Minibinder design against an Actinomycetes MarR-type protein

A glutamine stood out at the center of the binding site, on a target helix where nonpolar and polar binder side chains converged on it. The target was an HTH marR-type domain-containing protein from Actinomycetes, and the binder was a 72-residue minibinder with two helices joined by a loop. All structures and all gains or losses in binding were computed, and none was checked by experiment.

Target sequence: MNAVSRSVDIPPPRRGRRELVEDTGVRLGLHIKSAEQAMMAAKTEALRGFGLTVAQYAAMLSLYYVPEQSSAQLARAAAVTPQTMATVIAKLEQKRLVTRHPSSDHAKVLIASLTTEGEALLLRADKVARRIEQRMAESFTAKERQQLTEMLGRVTSLLRDDLIAE

Starting binder sequence: SELERQLKFFENLLKDNDIVIEGFLDQYGDVAADPGNGEAIVEVKGKLREKREFGDFLRLVIDALRYEIANQ

Co-folded model of the target and the binder:
């Protein structure tokens, strides 16, 4: 008996090498993860030449746009916990790329800013990191970029919707 | 062939995964020098574990593709 037609069927897991190969190709999640990982790998490699981790670069870029941030404020930009960001900022300070000083609003909170050396390094590193975005943008028309952005936004909105209650 | 295109795709994805692992190993080196960084150490180790597990999955898919190509 043929199943009633639907636009897309995602198969349940099956045993076998052929089945593994076939099934990995149909799941959108693998394609999204693959794209994100390729982007992360490109960033990691590009930034290694400047002695920076991706988290260090993200913190420095955020400080370039908005100086005088705490570790908690910076953690959101780098997708890490505030505790991890505190270690990132401490390392950047050890390298003299960042300085820290007390906040005028909360004397026990340290805020960070780029040093002159930190700003110079960031701007050089950002030129290389921006080329990753430039190459991606050049692969698409303006309409295709809009469509891709919209479709990825649809995925995030759908999955954020708690209609898949347990 | 399609299988050979897929094999190249997953081989490149595994190469990318290894590069990301190297980046997290660099981060781990920064935090592990001070045992007071316990939460940060746990976080980076979790990211490393996730990427290593993904690498194992990719190797499984690559092995399956090589088998299918050889028995085509």
């Amino acid at each position: 008996m043929n199943a009633v037609s639907r636009s897309v069927d995602i198969p349940p897991p099956r045993r076998g090498r052929r089945e593994l190969v076939e099934d990995t190709g149909v799941r959108l999640g693998l394609h999204i993860k693959s794209a994100e990982q390729a982007m992360m790998a490109a960033k990691t490699e590009a930034l290694r030449g400047f002695g920076l981790t991706v988290a260090q670069y993200a913190a420095m870029l955020s400080l370039y746009y908005v100086p005088e941030q705490s570790s908690a404020q910076l953690a959101r930009a780098a997708a890490v916990t505030p505790q991890t960001m505190a270690t990132v900022i401490a390392k950047l300070e050890q390298k003299r790329l960042v300085t820290r000083h007390p906040s005028s609003d909360h004397a026990k909170v340290l805020i960070a800013s780029l040093t002159t050396e930190g700003e110079a390094l960031l701007l050089r590193a950002d030129k290389v990191a921006r080329r990753i975005e430039q190459r991606m943008a050049e692969s698409f028309t303006a309409k295709e970029r809009q469509q891709l952005t919209e479709m990825l936004g649809r995925v995030t909105s759908l999955l954020r919707d708690d209609l898949i209650a347990e | 062939s399609e299988l050979e295109r897929q094999l190249k795709f997953f081989e490149n994805l595994l190469k990318d995964n290894d590069i990301v692992i190297e980046g997290f190993l660099d981060q781990y080196g920064d935090v592990a020098a001070d045992p007071g960084n316990g939460e940060a150490i746990v976080e980076v180790k979790g990211k490393l574990r996730e990427k290593r597990e993904f690498g194992d999955f990719l190797r499984l898919v690559i092995d399956a593709l090589r088998y299918e190509i050889a028995n085509q």

That glutamine was the target's Gln37. The binder's first helix ran past it toward the target's Ala41 and Arg48, while the second reached from the target's Thr81 and Thr84 to its Arg17 and Leu20. Each candidate carried one or more swaps in the binder and was compared with the reference, the best design up to that point.

Candidate 1. The swaps p.Glu43Asp, p.Leu58Met and p.Glu68Pro, all in the second helix, were predicted to weaken binding greatly. In the reference, Glu43 hydrogen-bonded to the target's Thr81 and Thr84, Leu58 only grazed target Gln37, and Glu68 formed a salt bridge with target Arg18. The candidate could not be placed reliably on the target. Aspartate may have been too short to reach the threonines, and proline tends to disrupt helices, but the effects could not be separated.

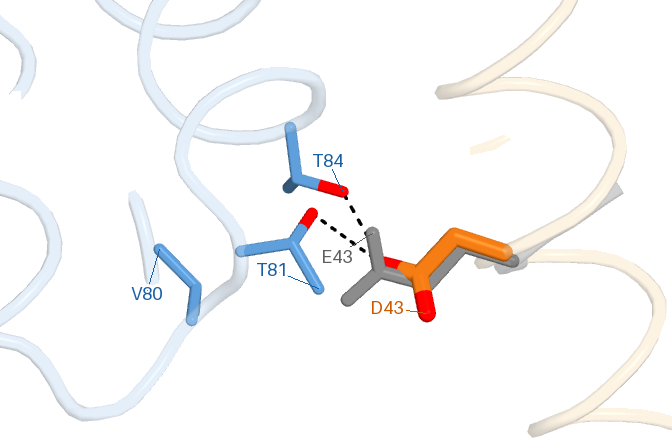
The p.Glu43Asp swap near target Val80, Thr81 and Thr84, with the old side chain in gray, the new one in orange and target residues in blue. In every panel, a dashed line is a polar contact in that particular model; only those that persist from model to model count as bonds in the text.

Candidate 2. With p.Gln6Asp, p.Glu22Ser and p.Glu68Tyr, the design ranked about level with the reference, which was kept. Binder position 6 stayed at the fringe of target Val21, and Ser22 replaced a salt bridge to target Arg48 with a hydrogen bond. Tyr68 gave up the salt bridge to target Arg18, but lay against the target's Pro13, Gly16, Arg17 and Leu20 and hydrogen-bonded to the nearby backbone. The binder's Phe57 and Leu60 lost their packing, so gains and losses may have canceled.

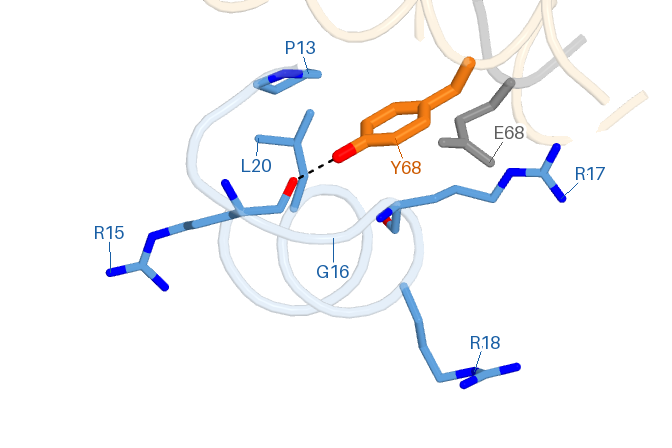
The p.Glu68Tyr swap with target Pro13, Arg15, Gly16, Arg17, Arg18 and Leu20.

Candidate 3. Combining p.Leu13Lys, p.Asp16Asn and p.Glu39Asn was computed to be highly unfavorable. In the first helix, Leu13 had rested on the target's Ser34 and Gln37, and Asp16 on its Ala38 and Ala41. In the second, Glu39 had hydrogen-bonded to target Gln83. No dependable model of the complex emerged. Burying a lysine charge in place of leucine was a plausible cause, although none of these swaps was tested alone.

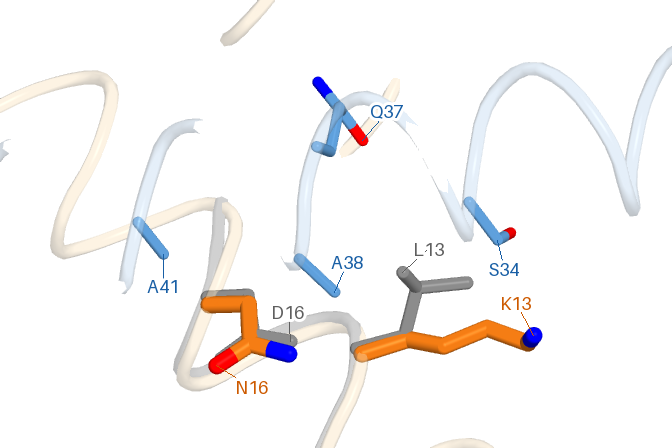
The p.Asp16Asn and p.Leu13Lys swaps beside target Ser34, Gln37, Ala38 and Ala41.

Candidate 4. A design carrying p.Ile19Lys, p.Glu22Asp and p.Val61Thr ranked far lower than the reference. Ile19 had packed against the target's Ala41, Thr44 and Glu45, Glu22 had paired with target Arg48, and Val61, in the second helix, had leaned on target Leu20. The swaps made nonpolar contact points more polar and shortened an acidic side chain. The binder's position became uncertain, and this candidate alone could not show which change mattered.

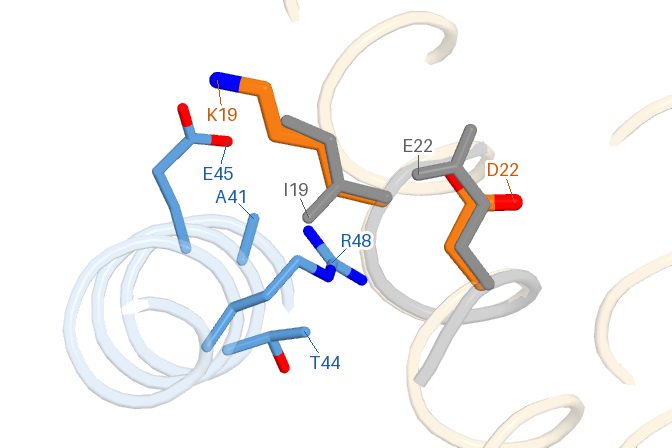
The p.Ile19Lys and p.Glu22Asp swaps with target Ala41, Thr44, Glu45 and Arg48.

Candidate 5. On its own, p.Gln6Ile was predicted to weaken binding. Both the old glutamine and the new isoleucine, early in the first helix, merely brushed target Val21. The added nonpolar surface found no real packing, and the contacts did not explain the decline.

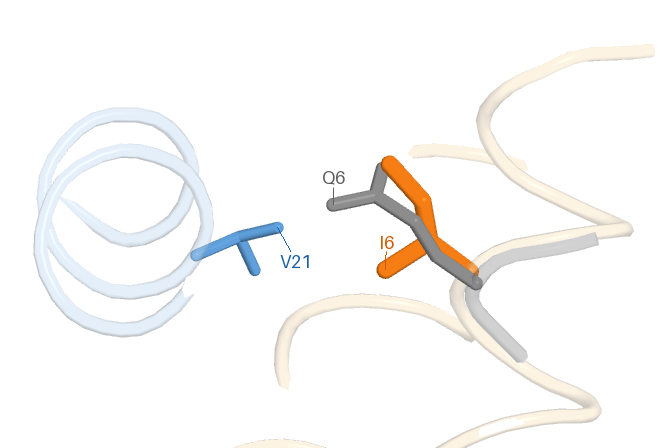
The p.Gln6Ile swap next to target Val21.

Candidate 6. The charge reversal p.Glu43Lys was inferior by the score. Glu43 had packed against and hydrogen-bonded to the target's Thr81 and Thr84, whereas Lys43 kept only a faint contact with Thr81. A carboxylate accepts hydrogen bonds from threonine hydroxyls, and a lysine amine cannot play that part. The result suggested that this patch suited an acceptor, and it made the shortening of Glu43 a reasonable suspect in candidate 1.

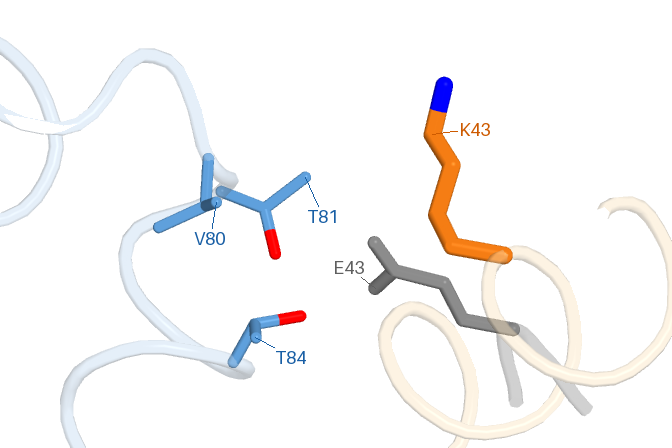
The p.Glu43Lys swap facing target Val80, Thr81 and Thr84.

Candidate 7. The single swap p.Val20Gln was computed to be unfavorable. Val20, in the first helix, had sat against the target's Met40 and Ala41. Gln20 retained Met40, touched target Gln37 and hydrogen-bonded to its backbone, but lost Ala41. The new bond apparently did not repay the cost of putting a polar amide on a nonpolar patch.

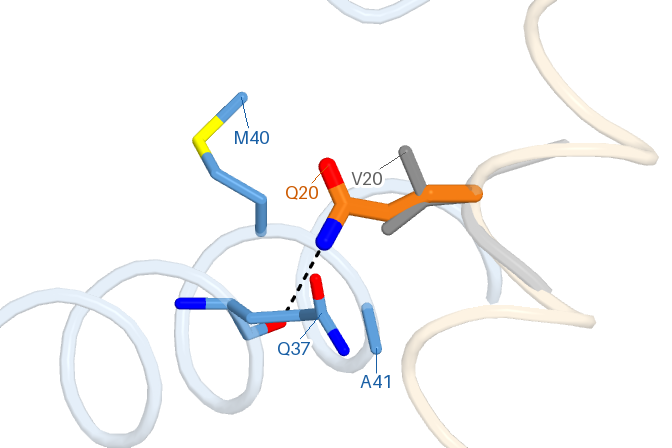
The p.Val20Gln swap with target Gln37, Met40 and Ala41.

Candidate 8. Tested alone, p.Ile19Lys was predicted to weaken binding severely. The isoleucine had covered the target's Ala41, Thr44 and Glu45, and with lysine the model no longer settled on a trustworthy arrangement. Although lysine might in principle have paired with Glu45, the spot seemed to need branched, nonpolar packing. This swap was enough to account for the outcome of candidate 4, leaving the effects of its companions there unknown.

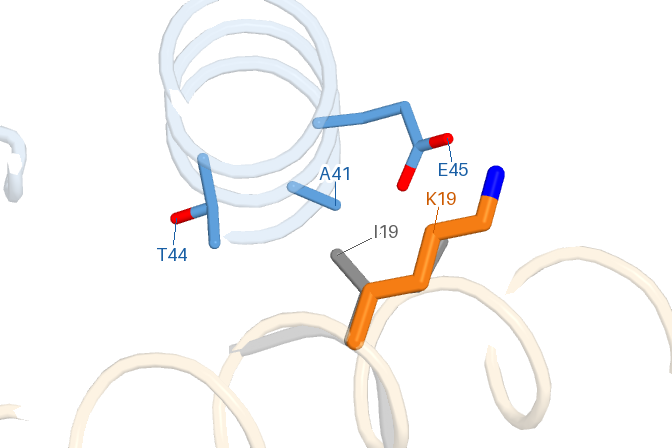
The p.Ile19Lys swap beside target Ala41, Thr44 and Glu45.

Candidate 9. The swap p.Leu13Phe was predicted to strengthen binding, and this design became the reference. Leu13 had touched the target's Ser34 and Gln37. The phenylalanine kept both and extended to target Leu30 and Lys33, while the binder's Phe9 gained packing on target His31. The larger ring probably covered this helix face more fully. That seemed to outweigh the loss of a backbone hydrogen bond to Gln37, the withdrawal of binder Phe54 from Gln37, and the approach of binder Lys51 to the similarly charged Lys33.

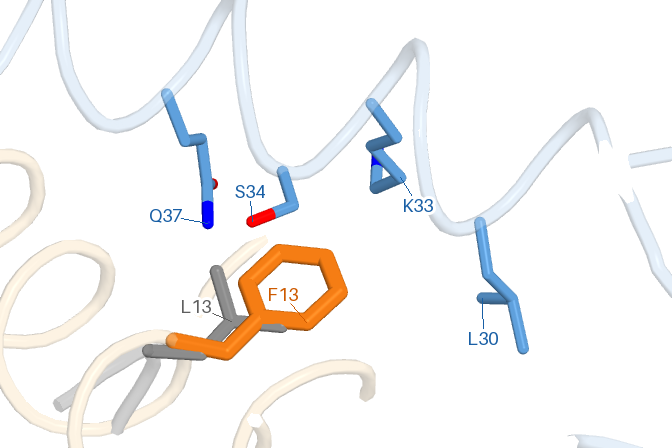
The p.Leu13Phe swap with target Leu30, Lys33, Ser34 and Gln37.

Candidate 10. Together, p.Lys51Tyr, p.Phe54Gln and p.Ala64Tyr ranked lower than the new reference. Tyr51 removed the like-charge pairing with target Lys33 but exchanged a hydrogen bond to target Gln37 for simple packing. Gln54 lost the phenylalanine's hold on target Leu30 and Lys33, and Tyr64 scarcely reached target Arg17, against which alanine had fitted. The binder's Leu60 and Tyr67 also lost contacts. The second helix appeared to have loosened, though no single swap could be blamed.

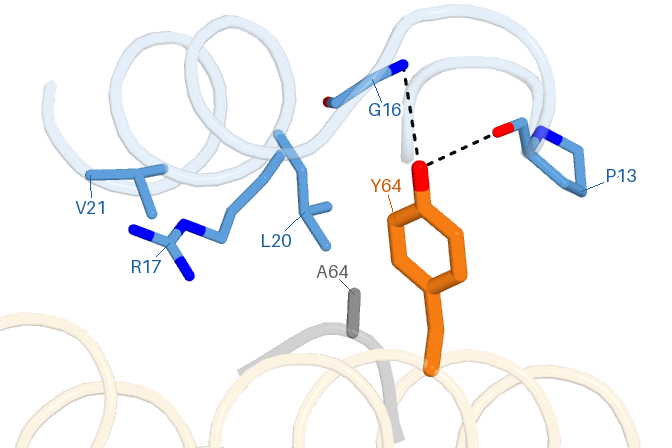
The p.Ala64Tyr swap near target Pro13, Gly16, Arg17, Leu20 and Val21.

Candidate 11. The set of p.Asp16Thr, p.Asp26Lys and p.Phe54Gln was inferior by the score. Thr16 preserved the packing of aspartate and added a hydrogen bond to target Gln37, while the binder's Asn17 lost its own bond to that residue. Lys26 abandoned the salt bridge to target Arg48 and rested on target Thr53. Gln54 hydrogen-bonded to target Lys33 and Gln37 in place of aromatic packing on Leu30 and Lys33. The new polar contacts seemingly could not make up for what was removed.

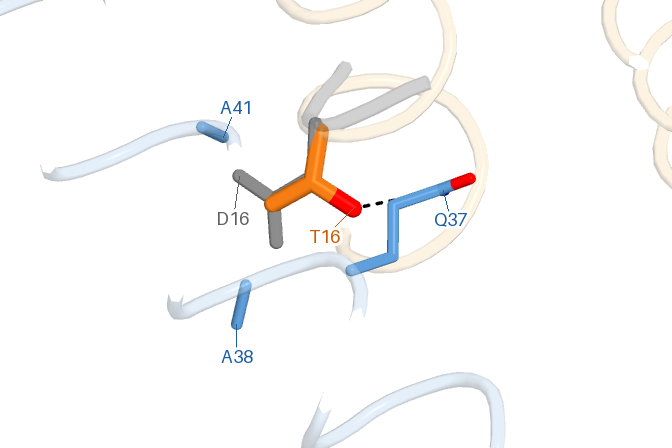
The p.Asp16Thr swap beside target Gln37, Ala38 and Ala41.

Candidate 12. The loop swap p.Gly38Ser was computed to be roughly neutral and was not adopted at this point. Neither glycine nor serine made a lasting contact with the target, which was consistent with a position that tolerated a small side chain.

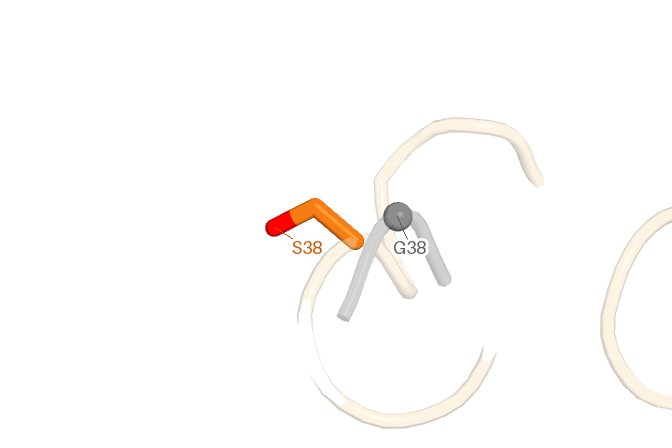
The p.Gly38Ser swap, with no target residue near enough to be drawn.

Candidate 13. With p.Gln6Arg, predicted binding was essentially unchanged, and the reference stood. Glutamine had skimmed the target's Val21 and Gly25, whereas arginine hydrogen-bonded to the backbone of Val21. Elsewhere, binder Phe54 lost its packing on target Leu30. A hydrogen bond at the rim may have been worth little, or may have been offset by that loss.

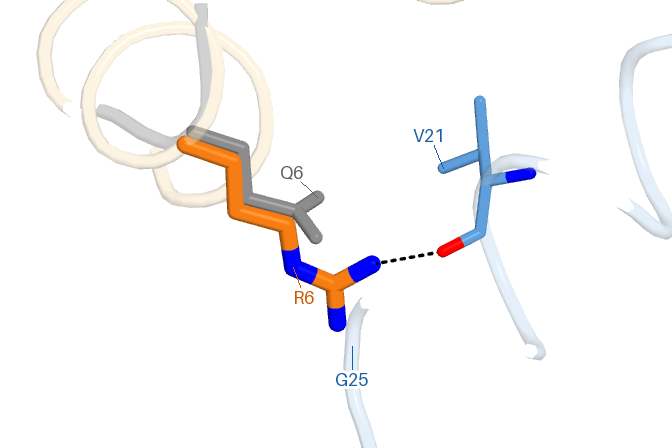
The p.Gln6Arg swap with target Val21 and Gly25.

Candidate 14. The swaps p.Glu22Ala, p.Ala40Asn and p.Glu68Asp were together computed to be unfavorable. Position 22 lost a backbone hydrogen bond to target Arg48. Asn40, early in the second helix, left target Thr84 to touch Gln83 and hydrogen-bond to Thr87. Asp68 formed a salt bridge with target Arg17 instead of packing on Arg18. The binder's Val20, Asp30 and Asn37 also shed contacts, so the new bonds may have come at the expense of the overall fit.

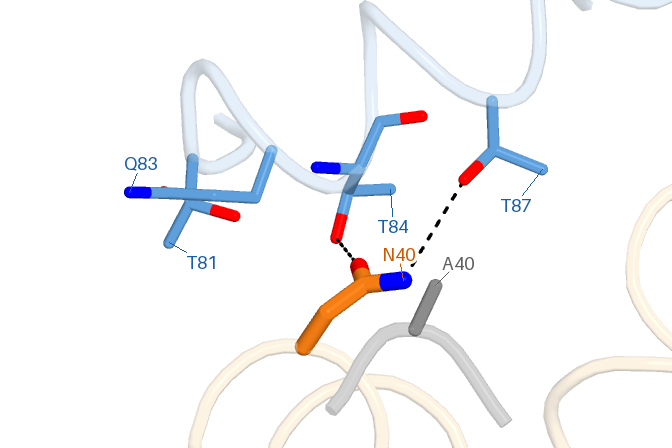
The p.Ala40Asn swap near target Thr81, Gln83, Thr84 and Thr87.

Candidate 15. A design with p.Gly23Trp, p.Glu43His and p.Glu68Ser ranked much lower. Gly23, in the first helix, had lain just within reach of the target's Thr44 and Arg48, possibly leaving no room for tryptophan. Histidine replaced the glutamate that bonded to target Thr81 and Thr84, and serine shortened the side chain that had touched target Arg18. No convincing complex was obtained, so crowding and lost hydrogen bonds both remained possible causes.

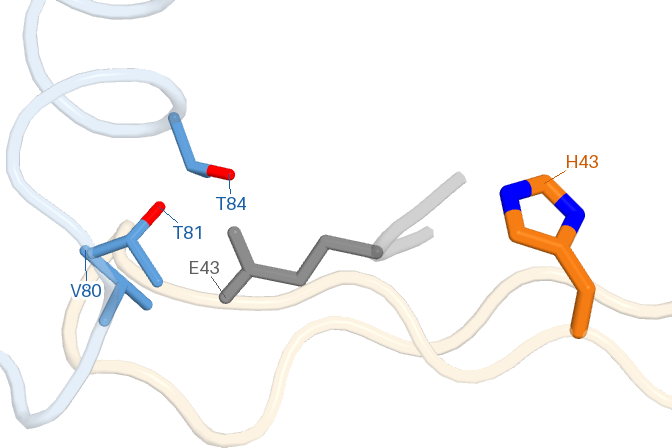
The p.Glu43His swap, overlaid on the reference's pose, with target Val80, Thr81 and Thr84.

Candidate 16. The combination of p.Val20Ile, p.Asp26Glu and p.Gly38Ser was predicted to strengthen binding greatly, and all three swaps passed into the new reference. Ile20 kept the target's Met40 and Ala41 and also reached Gln37, which the binder's Phe13 and Asn17 no longer packed against. Glu26 maintained the salt bridge to target Arg48 with a longer side chain, and Ser38 lightly touched target Gln83. The binder's Gln27 gained a hydrogen bond to target Thr53 and packing on Thr53 and Ala55, although binder Asp30 lost a bond to target Gln56. Since the serine alone had been neutral, the gain probably arose from fuller packing at position 20, longer reach at position 26, or the swaps acting together.

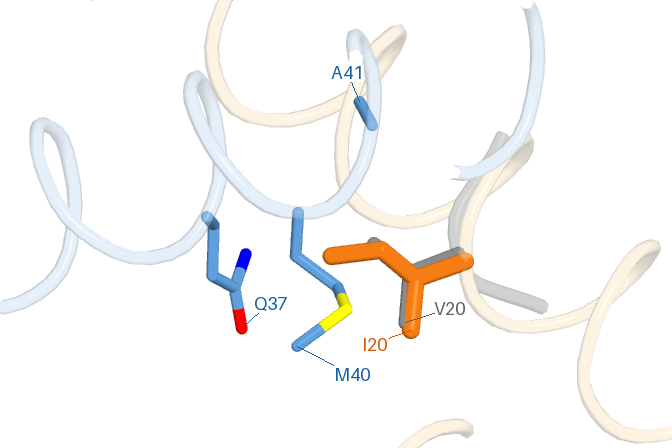
The p.Val20Ile swap with target Gln37, Met40 and Ala41.

Candidate 17. The single swap p.Ala64Phe was far inferior by the score. Alanine had fitted against target Arg17, whereas the ring lay on target Leu20 instead. Binder Gln6 gained contacts with target Val21 and Thr24, but the distant binder Gln27 lost its hold on target Thr53 and Ala55. A bulky group here may have disturbed the seating of the whole binder, a reading that also fitted the tyrosine in candidate 10.

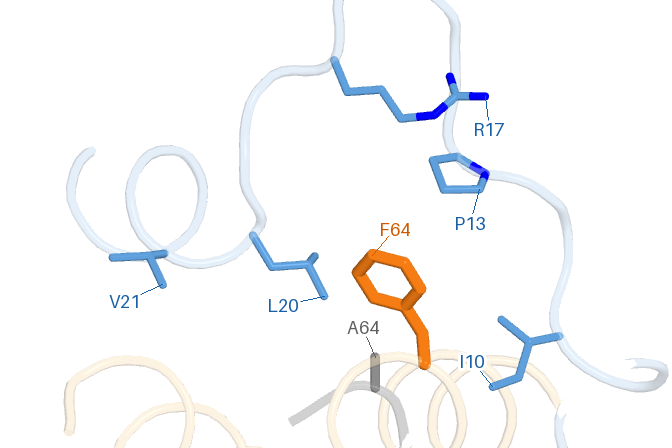
The p.Ala64Phe swap near target Ile10, Pro13, Arg17, Leu20 and Val21.

Candidate 18. Introducing p.Glu26Arg, p.Glu39Met and p.Val61Trp was computed to be strongly unfavorable. Arg26 turned the salt bridge with target Arg48 into a meeting of positive charges, despite touching target Thr53 and bonding to the backbone of target Leu52. Met39 packed on target Gln83 but lost a backbone hydrogen bond to it and the contact with target Thr81. Trp61 spread from target Leu20 to Thr24. The binder shifted, and its Asn17 and Gln27 lost hydrogen bonds to target Gln37 and Thr53. Repulsion and added bulk could both have contributed.

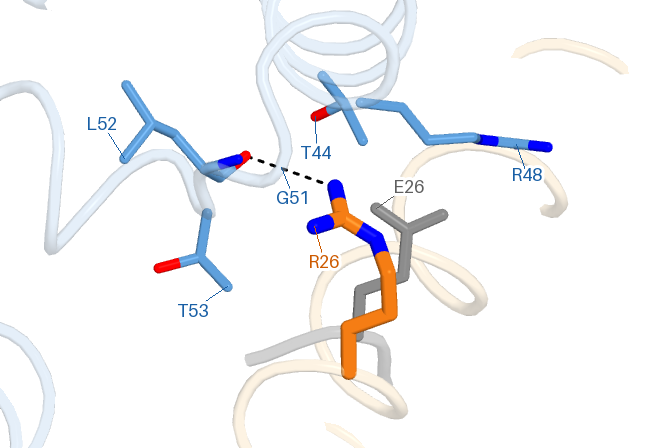
The p.Glu26Arg swap with target Thr44, Arg48, Gly51, Leu52 and Thr53.

The best design overall was candidate 16, which differed from the start by p.Leu13Phe, p.Val20Ile, p.Asp26Glu and p.Gly38Ser. It ranked far higher than the starting binder, and its interface was predicted with confidence.

Final binder sequence: SELERQLKFFENFLKDNDIIIEGFLEQYGDVAADPGNSEAIVEVKGKLREKREFGDFLRLVIDALRYEIANQ

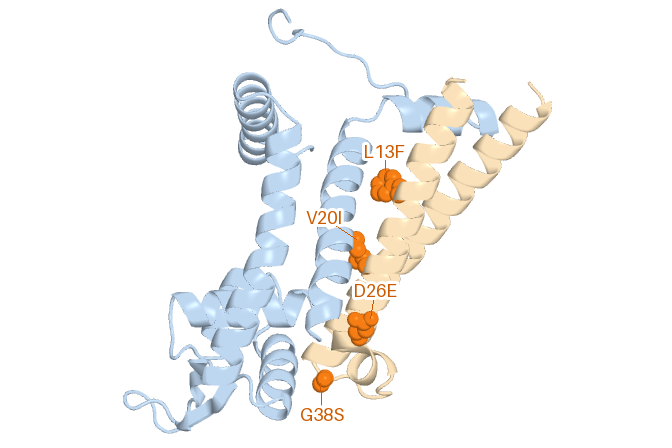
The whole final complex, with the target in pale blue, the binder in pale orange and the side chains that differ from the start as orange spheres.

The predictions favored a nonpolar core on the binder's first helix: an aromatic ring at position 13 against the target's Leu30, Lys33 and Ser34, and branched side chains at positions 19 and 20 over its Met40, Ala41 and Thr44. Phe54 added packing from the second helix, though it was only ever replaced alongside other swaps. Around this core, the favored design had an acid at position 26 facing target Arg48, Gln27 bonding to target Thr53 and Gln56, and Glu43 bonding to target Thr81 and Thr84. Position 64 did best with a small alanine, while position 6 offered no gain.

The predictions argued against lysine at positions 19 and 43, a polar amide at position 20 and a large ring at position 64. Less directly, from combined swaps, they disfavored a positive charge at position 13 or 26. On this target they favored fuller nonpolar packing with the existing polar anchors preserved, over new hydrogen bonds made at the cost of that packing.